# Fitting a minibinder to ClpS

The surface that concerned us was a mostly helical patch, with a stretch of loop alongside, where polar and charged side chains mingle with nonpolar ones. It belongs to the ATP-dependent Clp protease adaptor ClpS from Phycisphaerae.

Here is the target, possibly one domain of the protein: MSQATQTAPETATETVVAPKPMRAGPMGPWAVIVHNDNINTFDFVIRCLREIARLEMNMAVTKTNEIHHEGASQVTHTHREHAELICERLQGRGLTVTVEPA

And here is the 94-residue minibinder we started from: DEERERARREARRRMEEFLRGGRDPEALEEIAEFAARHGLLEELEEFAEELEARGLVSYALLAAIYAHAHWYYRRRGEEVDNSRLIDLLERSER

The two are predicted to dock like this:
């Protein structure tokens, strides 16, 4: 049950600032999922995905279509902390967003 | 099959009414979604081309219409070129 002994070396984290993956990293990336709503227009969602999730226009259109027609779409995936930041920013724009392990 | 013909007549009626003087963006999106959902894709694209040619609606709304059609084309296994759609979206940001 001790996660402290199986996590990345905490001593090494304090003494080493190198970008090493955290122990949760081997569980894979985290998905940012945007859910359909009846409030946000098509072009607004596209702009949010381009500005915050950094999607290219083609992908933003594709993901927005998926949100509209299928109810939700995984718009990107990344490390947990980054996915949570993207989610918070998208939520701040009024979108309905969740983060789940991918 | 009579249900599909009924949907086609209704879609055409709403499209023609919009072309005569409709200005409500929500009505336009509802027409596009209705037509796309019922597989009236050729009618929907003709409608979008007419709206564009007459300059009746915003670039953002035109982009949404093309996006609905493109999504259904992809579901039929067809490739779509997004260049027109992207151009409309970029114009809408100005």
């Amino acid at each position: 049950m001790s996660q402290a002994t199986q996590t990345a070396p905490e001593t090494a984290t304090e003494t080493v600032v190198a970008p090493k993956p955290m122990r949760a990293g081997p569980m894979g990336p985290w998905a940012v999922i945007v859910h359909n709503d009846n409030i946000n227009t098509f072009d607004f969602v596209i702009r949010c995905l381009r500005e915050i999730a950094r999607l290219e226009m083609n992908m933003a259109v594709t993901k927005t279509n998926e949100i509209h027609h299928e109810g939700a779409s995984q718009v990107t995936h990344t490390h947990r902390e980054h996915a949570e930041l993207i989610c918070e920013r998208l939520q701040g724009r009024g979108l309905t967003v969740t983060v789940e392990p991918a | 099959d009579e249900e599909r013909e009924r949907a086609r007549r209704e879609a055409r009626r709403r499209m023609e009414e919009f072309l005569r003087g409709g200005r409500d963006p929500e009505a336009l999106e509802e027409i596009a979604e209705f037509a796309a959902r019922h597989g009236l894709l050729e009618e929907l694209e003709e409608f979008a081309e007419e709206l564009e040619a007459r300059g009746l609606v915003s670039y953002a709304l035109l982009a949404a219409i093309y996006a609905h059609a493109h999504w259904y084309y992809r579901r039929r296994g067809e490739e779509v070129d997004n260049s027109r759609l992207i151009d409309l979206l970029e114009r809408s940001e100005r």

No affinity was measured: every structure and outcome here is a prediction. A script chose the mutations, always in the binder, and each step was built on the running best and compared with it. The starting design had no reliably predicted placement on ClpS.

## 1. A67->N/R75->Q/L89->R

We began with A67->N/R75->Q/L89->R, which came out behind in the prediction. These mutations, in the binder's fourth and fifth helices, left it as uncertainly placed as before, so contacts could not explain the result. We kept the starting design.

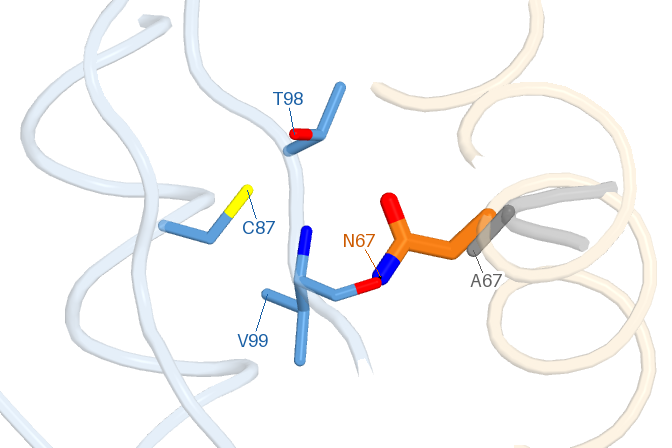
A67->N near target C87, T98 and V99, with the old binder laid onto the new pose, the old side chain gray, the new one orange and target residues blue. Throughout, dashed lines are the polar contacts of just the one model drawn; some don't hold up in repeat predictions, and the text doesn't count them.

## 2. W71->Y

W71->Y, in the fourth helix, came out ahead and became the running best. Now the binder had a credible position: its tyrosine lay against target N65, H69 and E70 and hydrogen-bonded to E70. A smaller ring with a polar tip plausibly suited this polar patch.

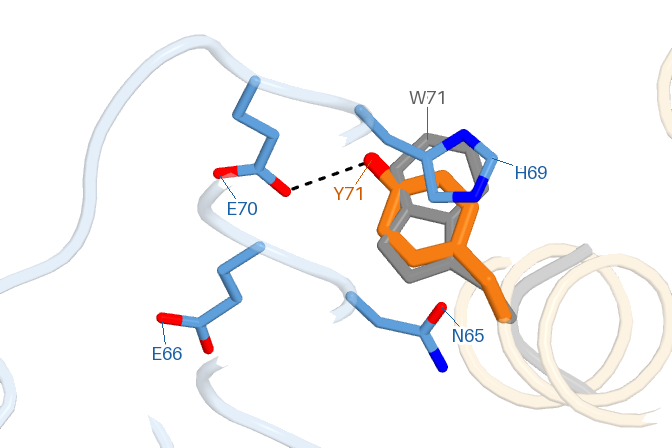
W71->Y with target N65, E66, H69 and E70.

## 3. Y71->F

Next came Y71->F, and it fell behind in the prediction. Removing just the hydroxyl left the binder without a dependable placement again. That suggested the hydrogen bond to target E70 helped anchor it, and the tyrosine stayed.

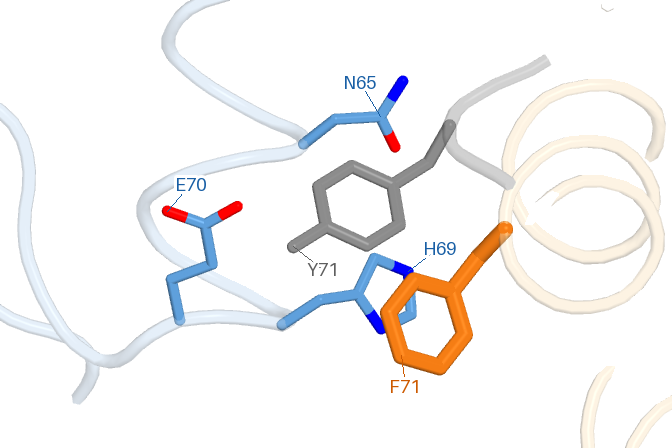
Y71->F with target N65, H69 and E70.

## 4. H38->R

With H38->R, in the second helix, the prediction was about level. Neither side chain made lasting contact with ClpS. Elsewhere, binder R75 gained a salt bridge to target E70, without evident benefit, and the mutation was not kept.

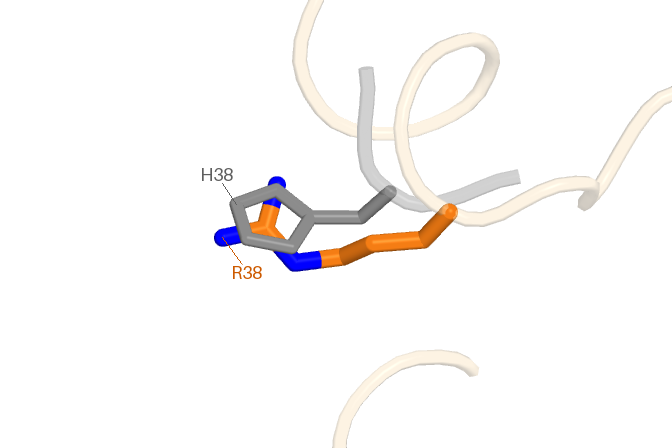
H38->R, with no target residue near enough to draw.

## 5. E33->D/H68->F/H70->D

The combination E33->D/H68->F/H70->D came out ahead and was carried forward. At binder position 68, in the fourth helix, a hydrogen bond to target H69 gave way to a phenyl ring resting against target H68 and H69. Position 33, in the second helix, still only grazed target H69, while the new D70 brushed target N65. The ring packing looked useful, but this step could not divide the credit.

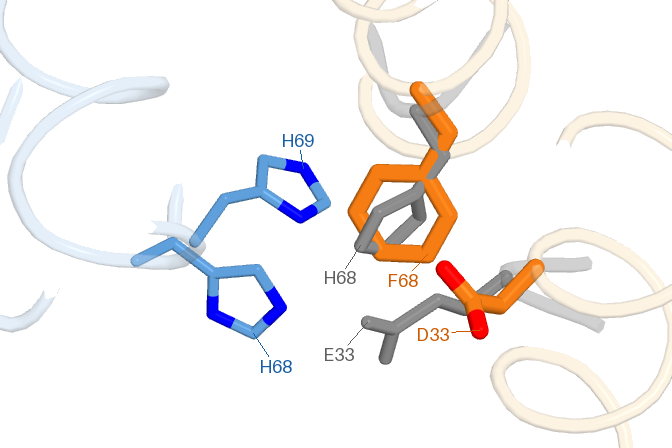
H68->F and E33->D with target H68 and H69.

## 6. E26->R

E26->R moved ahead in the prediction and joined the running best. The glutamate, in the second helix, had made no consistent contact. The arginine hydrogen-bonded to the backbone of target N38, probably because its long, donor-tipped side chain could reach that loop.

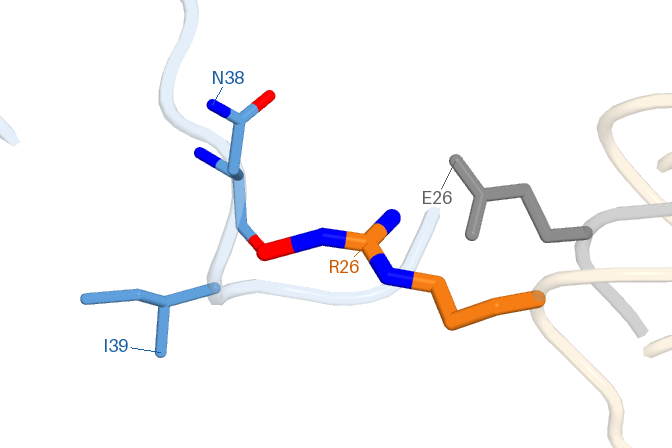
E26->R with target N38 and I39.

## 7. Y72->R

Y72->R came out far behind and was dropped. This fourth-helix tyrosine had only skimmed target H69, yet with arginine the binder could no longer be placed reliably. So light a contact hardly explained the size of the loss.

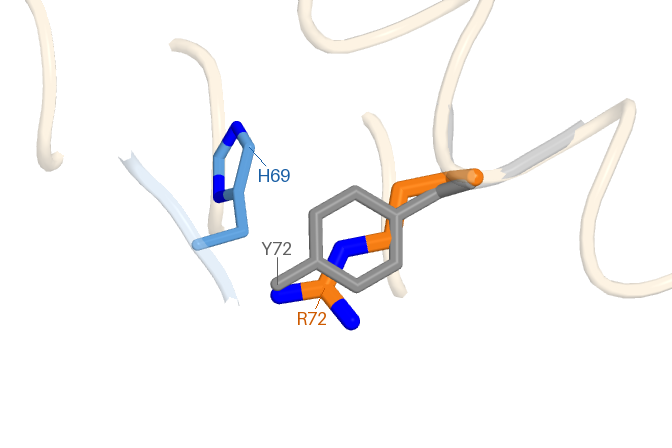
Y72->R with target H69.

## 8. F68->Y

The prediction put F68->Y behind the running best. By now binder F68 lay against target F42 as well as H68 and H69. Tyrosine kept the histidines and hydrogen-bonded to target H68, but lost F42. The new bond apparently did not repay the lost nonpolar packing, so phenylalanine remained.

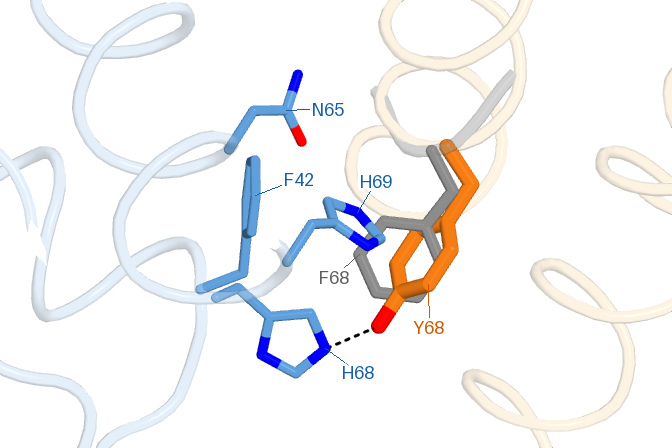
F68->Y with target F42, N65, H68 and H69.

## 9. L61->G

L61->G, in the fourth helix, came out ahead and was adopted. Neither residue held any contact with ClpS. However, binder E29 now settled against target T41 and F42 and hydrogen-bonded to the F42 backbone, while binder R75 lost a salt bridge to target E70. The effect seemed indirect; perhaps removing bulk let the helices sit differently.

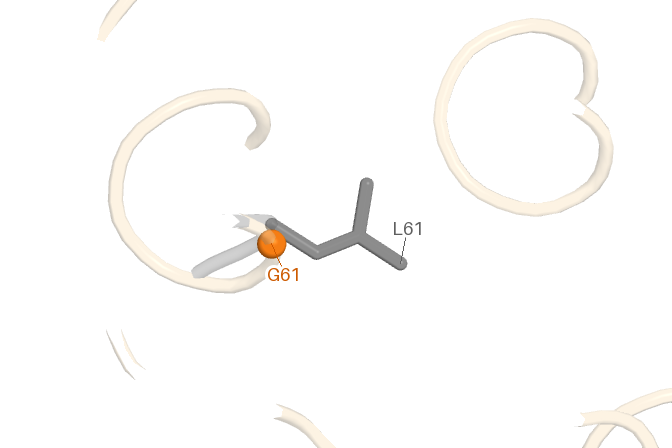
L61->G, with no target residue within drawing range.

## 10. F68->E

F68->E landed far behind, and we set it aside. Glutamate hydrogen-bonded to target H69 but gave up the ring's packing. Although binder Y72 gained contact with H69, binder A64, A67 and I86 lost their respective contacts with target F42, N65 and N58. A charged side chain seemed a poor substitute among these aromatic rings.

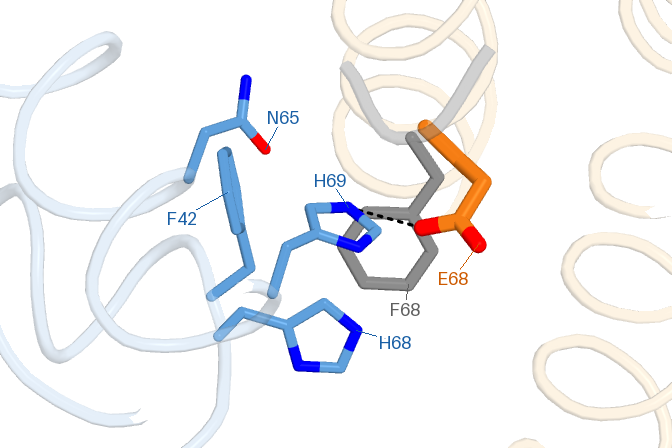
F68->E with target F42, N65, H68 and H69.

## 11. F68->Y

F68->Y, now tried alongside G61, came out behind again. The tyrosine lay against target H68 and H69 but not F42, and binder A67 lost its backbone hydrogen bond to target N65. The hydroxyl may have kept the ring from seating fully. Phenylalanine stayed.

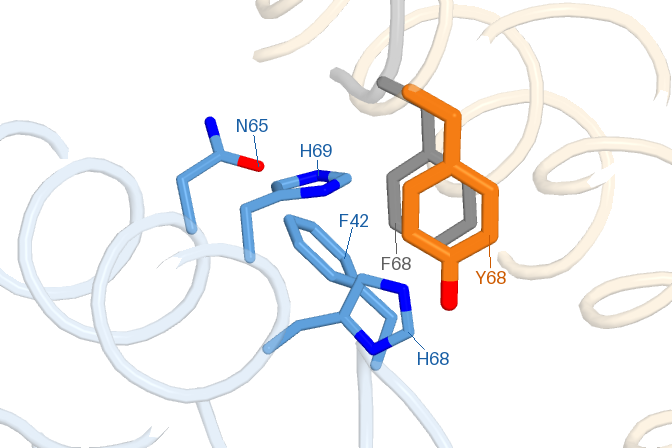
F68->Y with target F42, N65, H68 and H69.

## 12. I86->T

In the fifth helix, I86->T came out far behind and was discarded. Isoleucine had pressed against target M57 and N58; the smaller, polar threonine scarcely reached M57. The binder shifted, its L89 meeting target D43 and its E93 pairing with target R47, while its E29 left target T41 and F42. Nonpolar bulk here probably helped hold the whole arrangement.

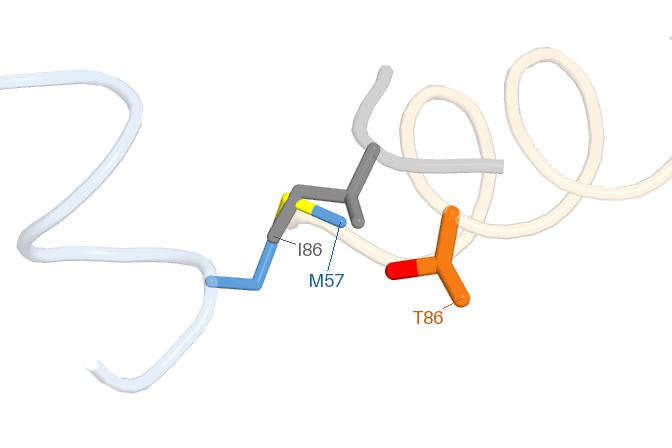
I86->T with target M57, the old binder laid onto the new pose.

## 13. E29->D/A67->G/E93->D

Together, E29->D/A67->G/E93->D fell behind and were not kept. Binder D29 retained the contacts with target T41 and F42 and no longer crowded the like-charged target D43. But binder G67 lost the packing against F42, and the shorter D93 lost the salt bridge to target R50.

The binder also shifted, gaining contacts through its residues 58 to 60, while its F68 left the target histidines and its N82 stopped bonding to target N58. No single mutation could be blamed.

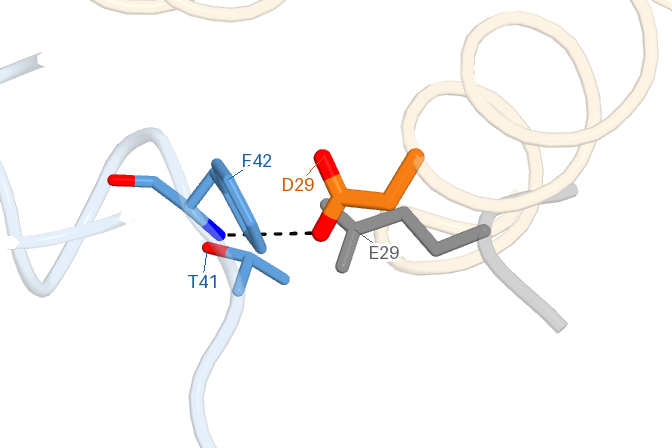
E29->D with target T41 and F42.

## 14. Y72->F

Y72->F finished roughly even with the running best, which stood unchanged. Phenylalanine sat more fully against target H69 than tyrosine had. Taken with the arginine result, this suggested that the ring mattered at binder position 72 and the hydroxyl was dispensable.

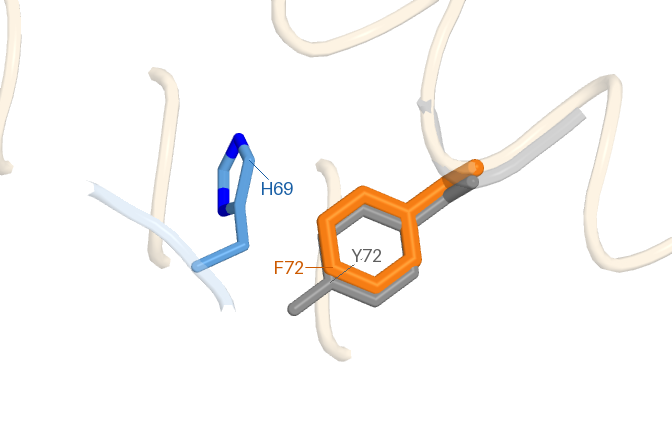
Y72->F with target H69.

## 15. N82->Y

N82->Y, in a binder loop, came out far behind and was rejected. It traded a hydrogen bond to target N58 for packing against target V61. Binder I86 also lost N58, though binder L89 reached target D43. The large ring probably disturbed a spot better suited to a small amide.

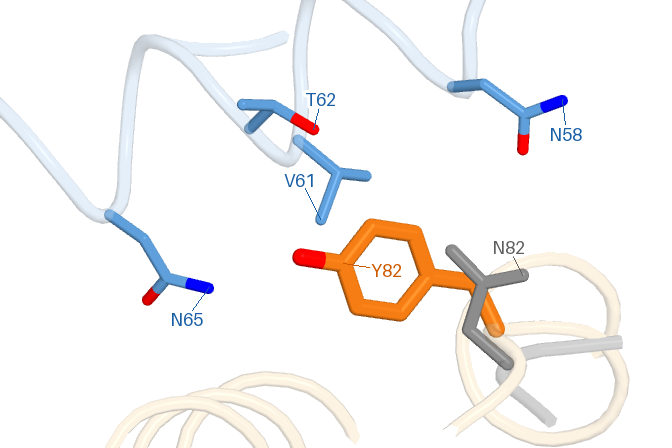
N82->Y with target N58, V61, T62 and N65.

## 16. F68->L

The prediction left F68->L far behind, so F68 remained. Leucine lost target F42 and H68 and only brushed H69. Binder Y71 lost its hydrogen bond to target E70, and binder I86 its contact with target N58. Binder L85 met target V61, and binder E29 no longer crowded target D43, but these did not compensate. Being nonpolar was apparently not enough without a broad, flat ring.

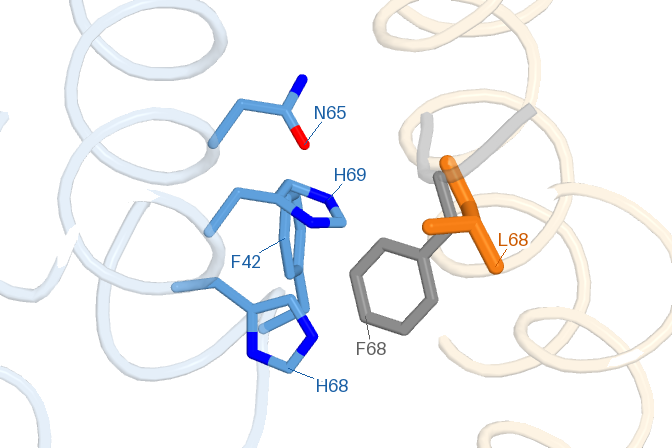
F68->L with target F42, N65, H68 and H69.

## 17. A64->V

A64->V came out ahead and became the running best. Both residues, in the fourth helix, rested on target F42, and valine presumably offered that ring more nonpolar surface. Binder Y72 and E93 also gained packing against target H69 and R50, respectively, and binder E29 no longer sat close to target D43.

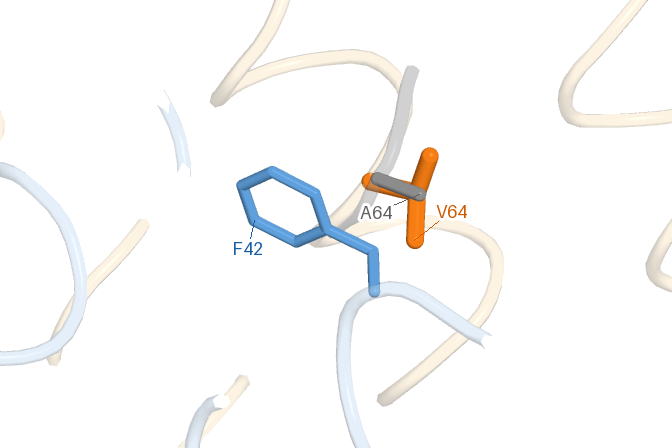
A64->V with target F42.

## 18. L85->E

With L85->E, in the fifth helix, the design came out ahead in the prediction, and we kept it. Both side chains merely grazed target V61. Nearby, binder N82 gained packing against V61 and a hydrogen bond to target T62, while binder E93 lost its packing on target R50 but kept the salt bridge. Any benefit was probably indirect.

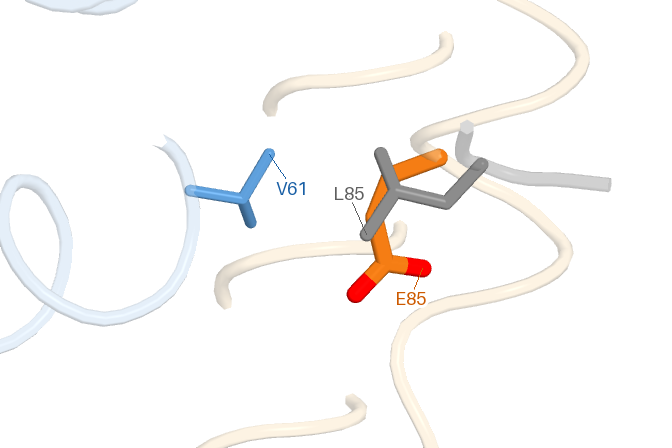
L85->E with target V61.

## What this surface wanted

The overall best carried E26->R/E33->D/L61->G/A64->V/H68->F/H70->D/W71->Y/L85->E. It came out far ahead of the start, with a confidently predicted interface.

Here is its sequence: DEERERARREARRRMEEFLRGGRDPRALEEIADFAARHGLLEELEEFAEELEARGLVSYAGLAVIYAFADYYYRRRGEEVDNSREIDLLERSER

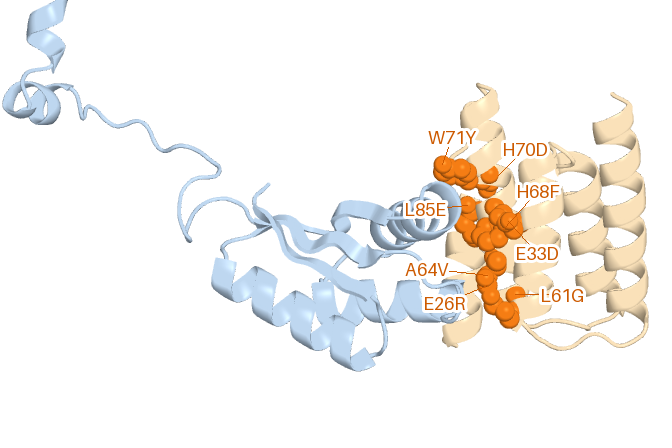
The whole final complex, with the target pale blue, the binder pale orange and side chains that differ from the start as orange spheres.

The predictions favored an interface centered on the binder's fourth helix. Binder V64 and A67 covered target F42, and a phenylalanine at binder position 68 spanned target F42, H68 and H69. Position 71 wanted tyrosine, bonding to target E70, while position 72 accepted either tyrosine or phenylalanine beside target H69.

On one flank, binder R26 and E29 hydrogen-bonded to the target backbone at N38 and F42, and binder D33 bonded to target H68. On the other, the small polar binder N82 bonded to target N58 and T62, nonpolar binder I86 and L89 covered target M57, and binder E93 paired with target R50. Glycine at binder position 61 and glutamate at 85 were also favored, despite little or no direct contact.

The predictions argued against tyrosine, leucine or glutamate at binder position 68, tryptophan or phenylalanine at 71, arginine at 72, tyrosine at 82 and threonine at 86. Overall, they favored close-fitting rings and nonpolar side chains over target F42, M57 and the histidines, with hydrogen bonds around the edges.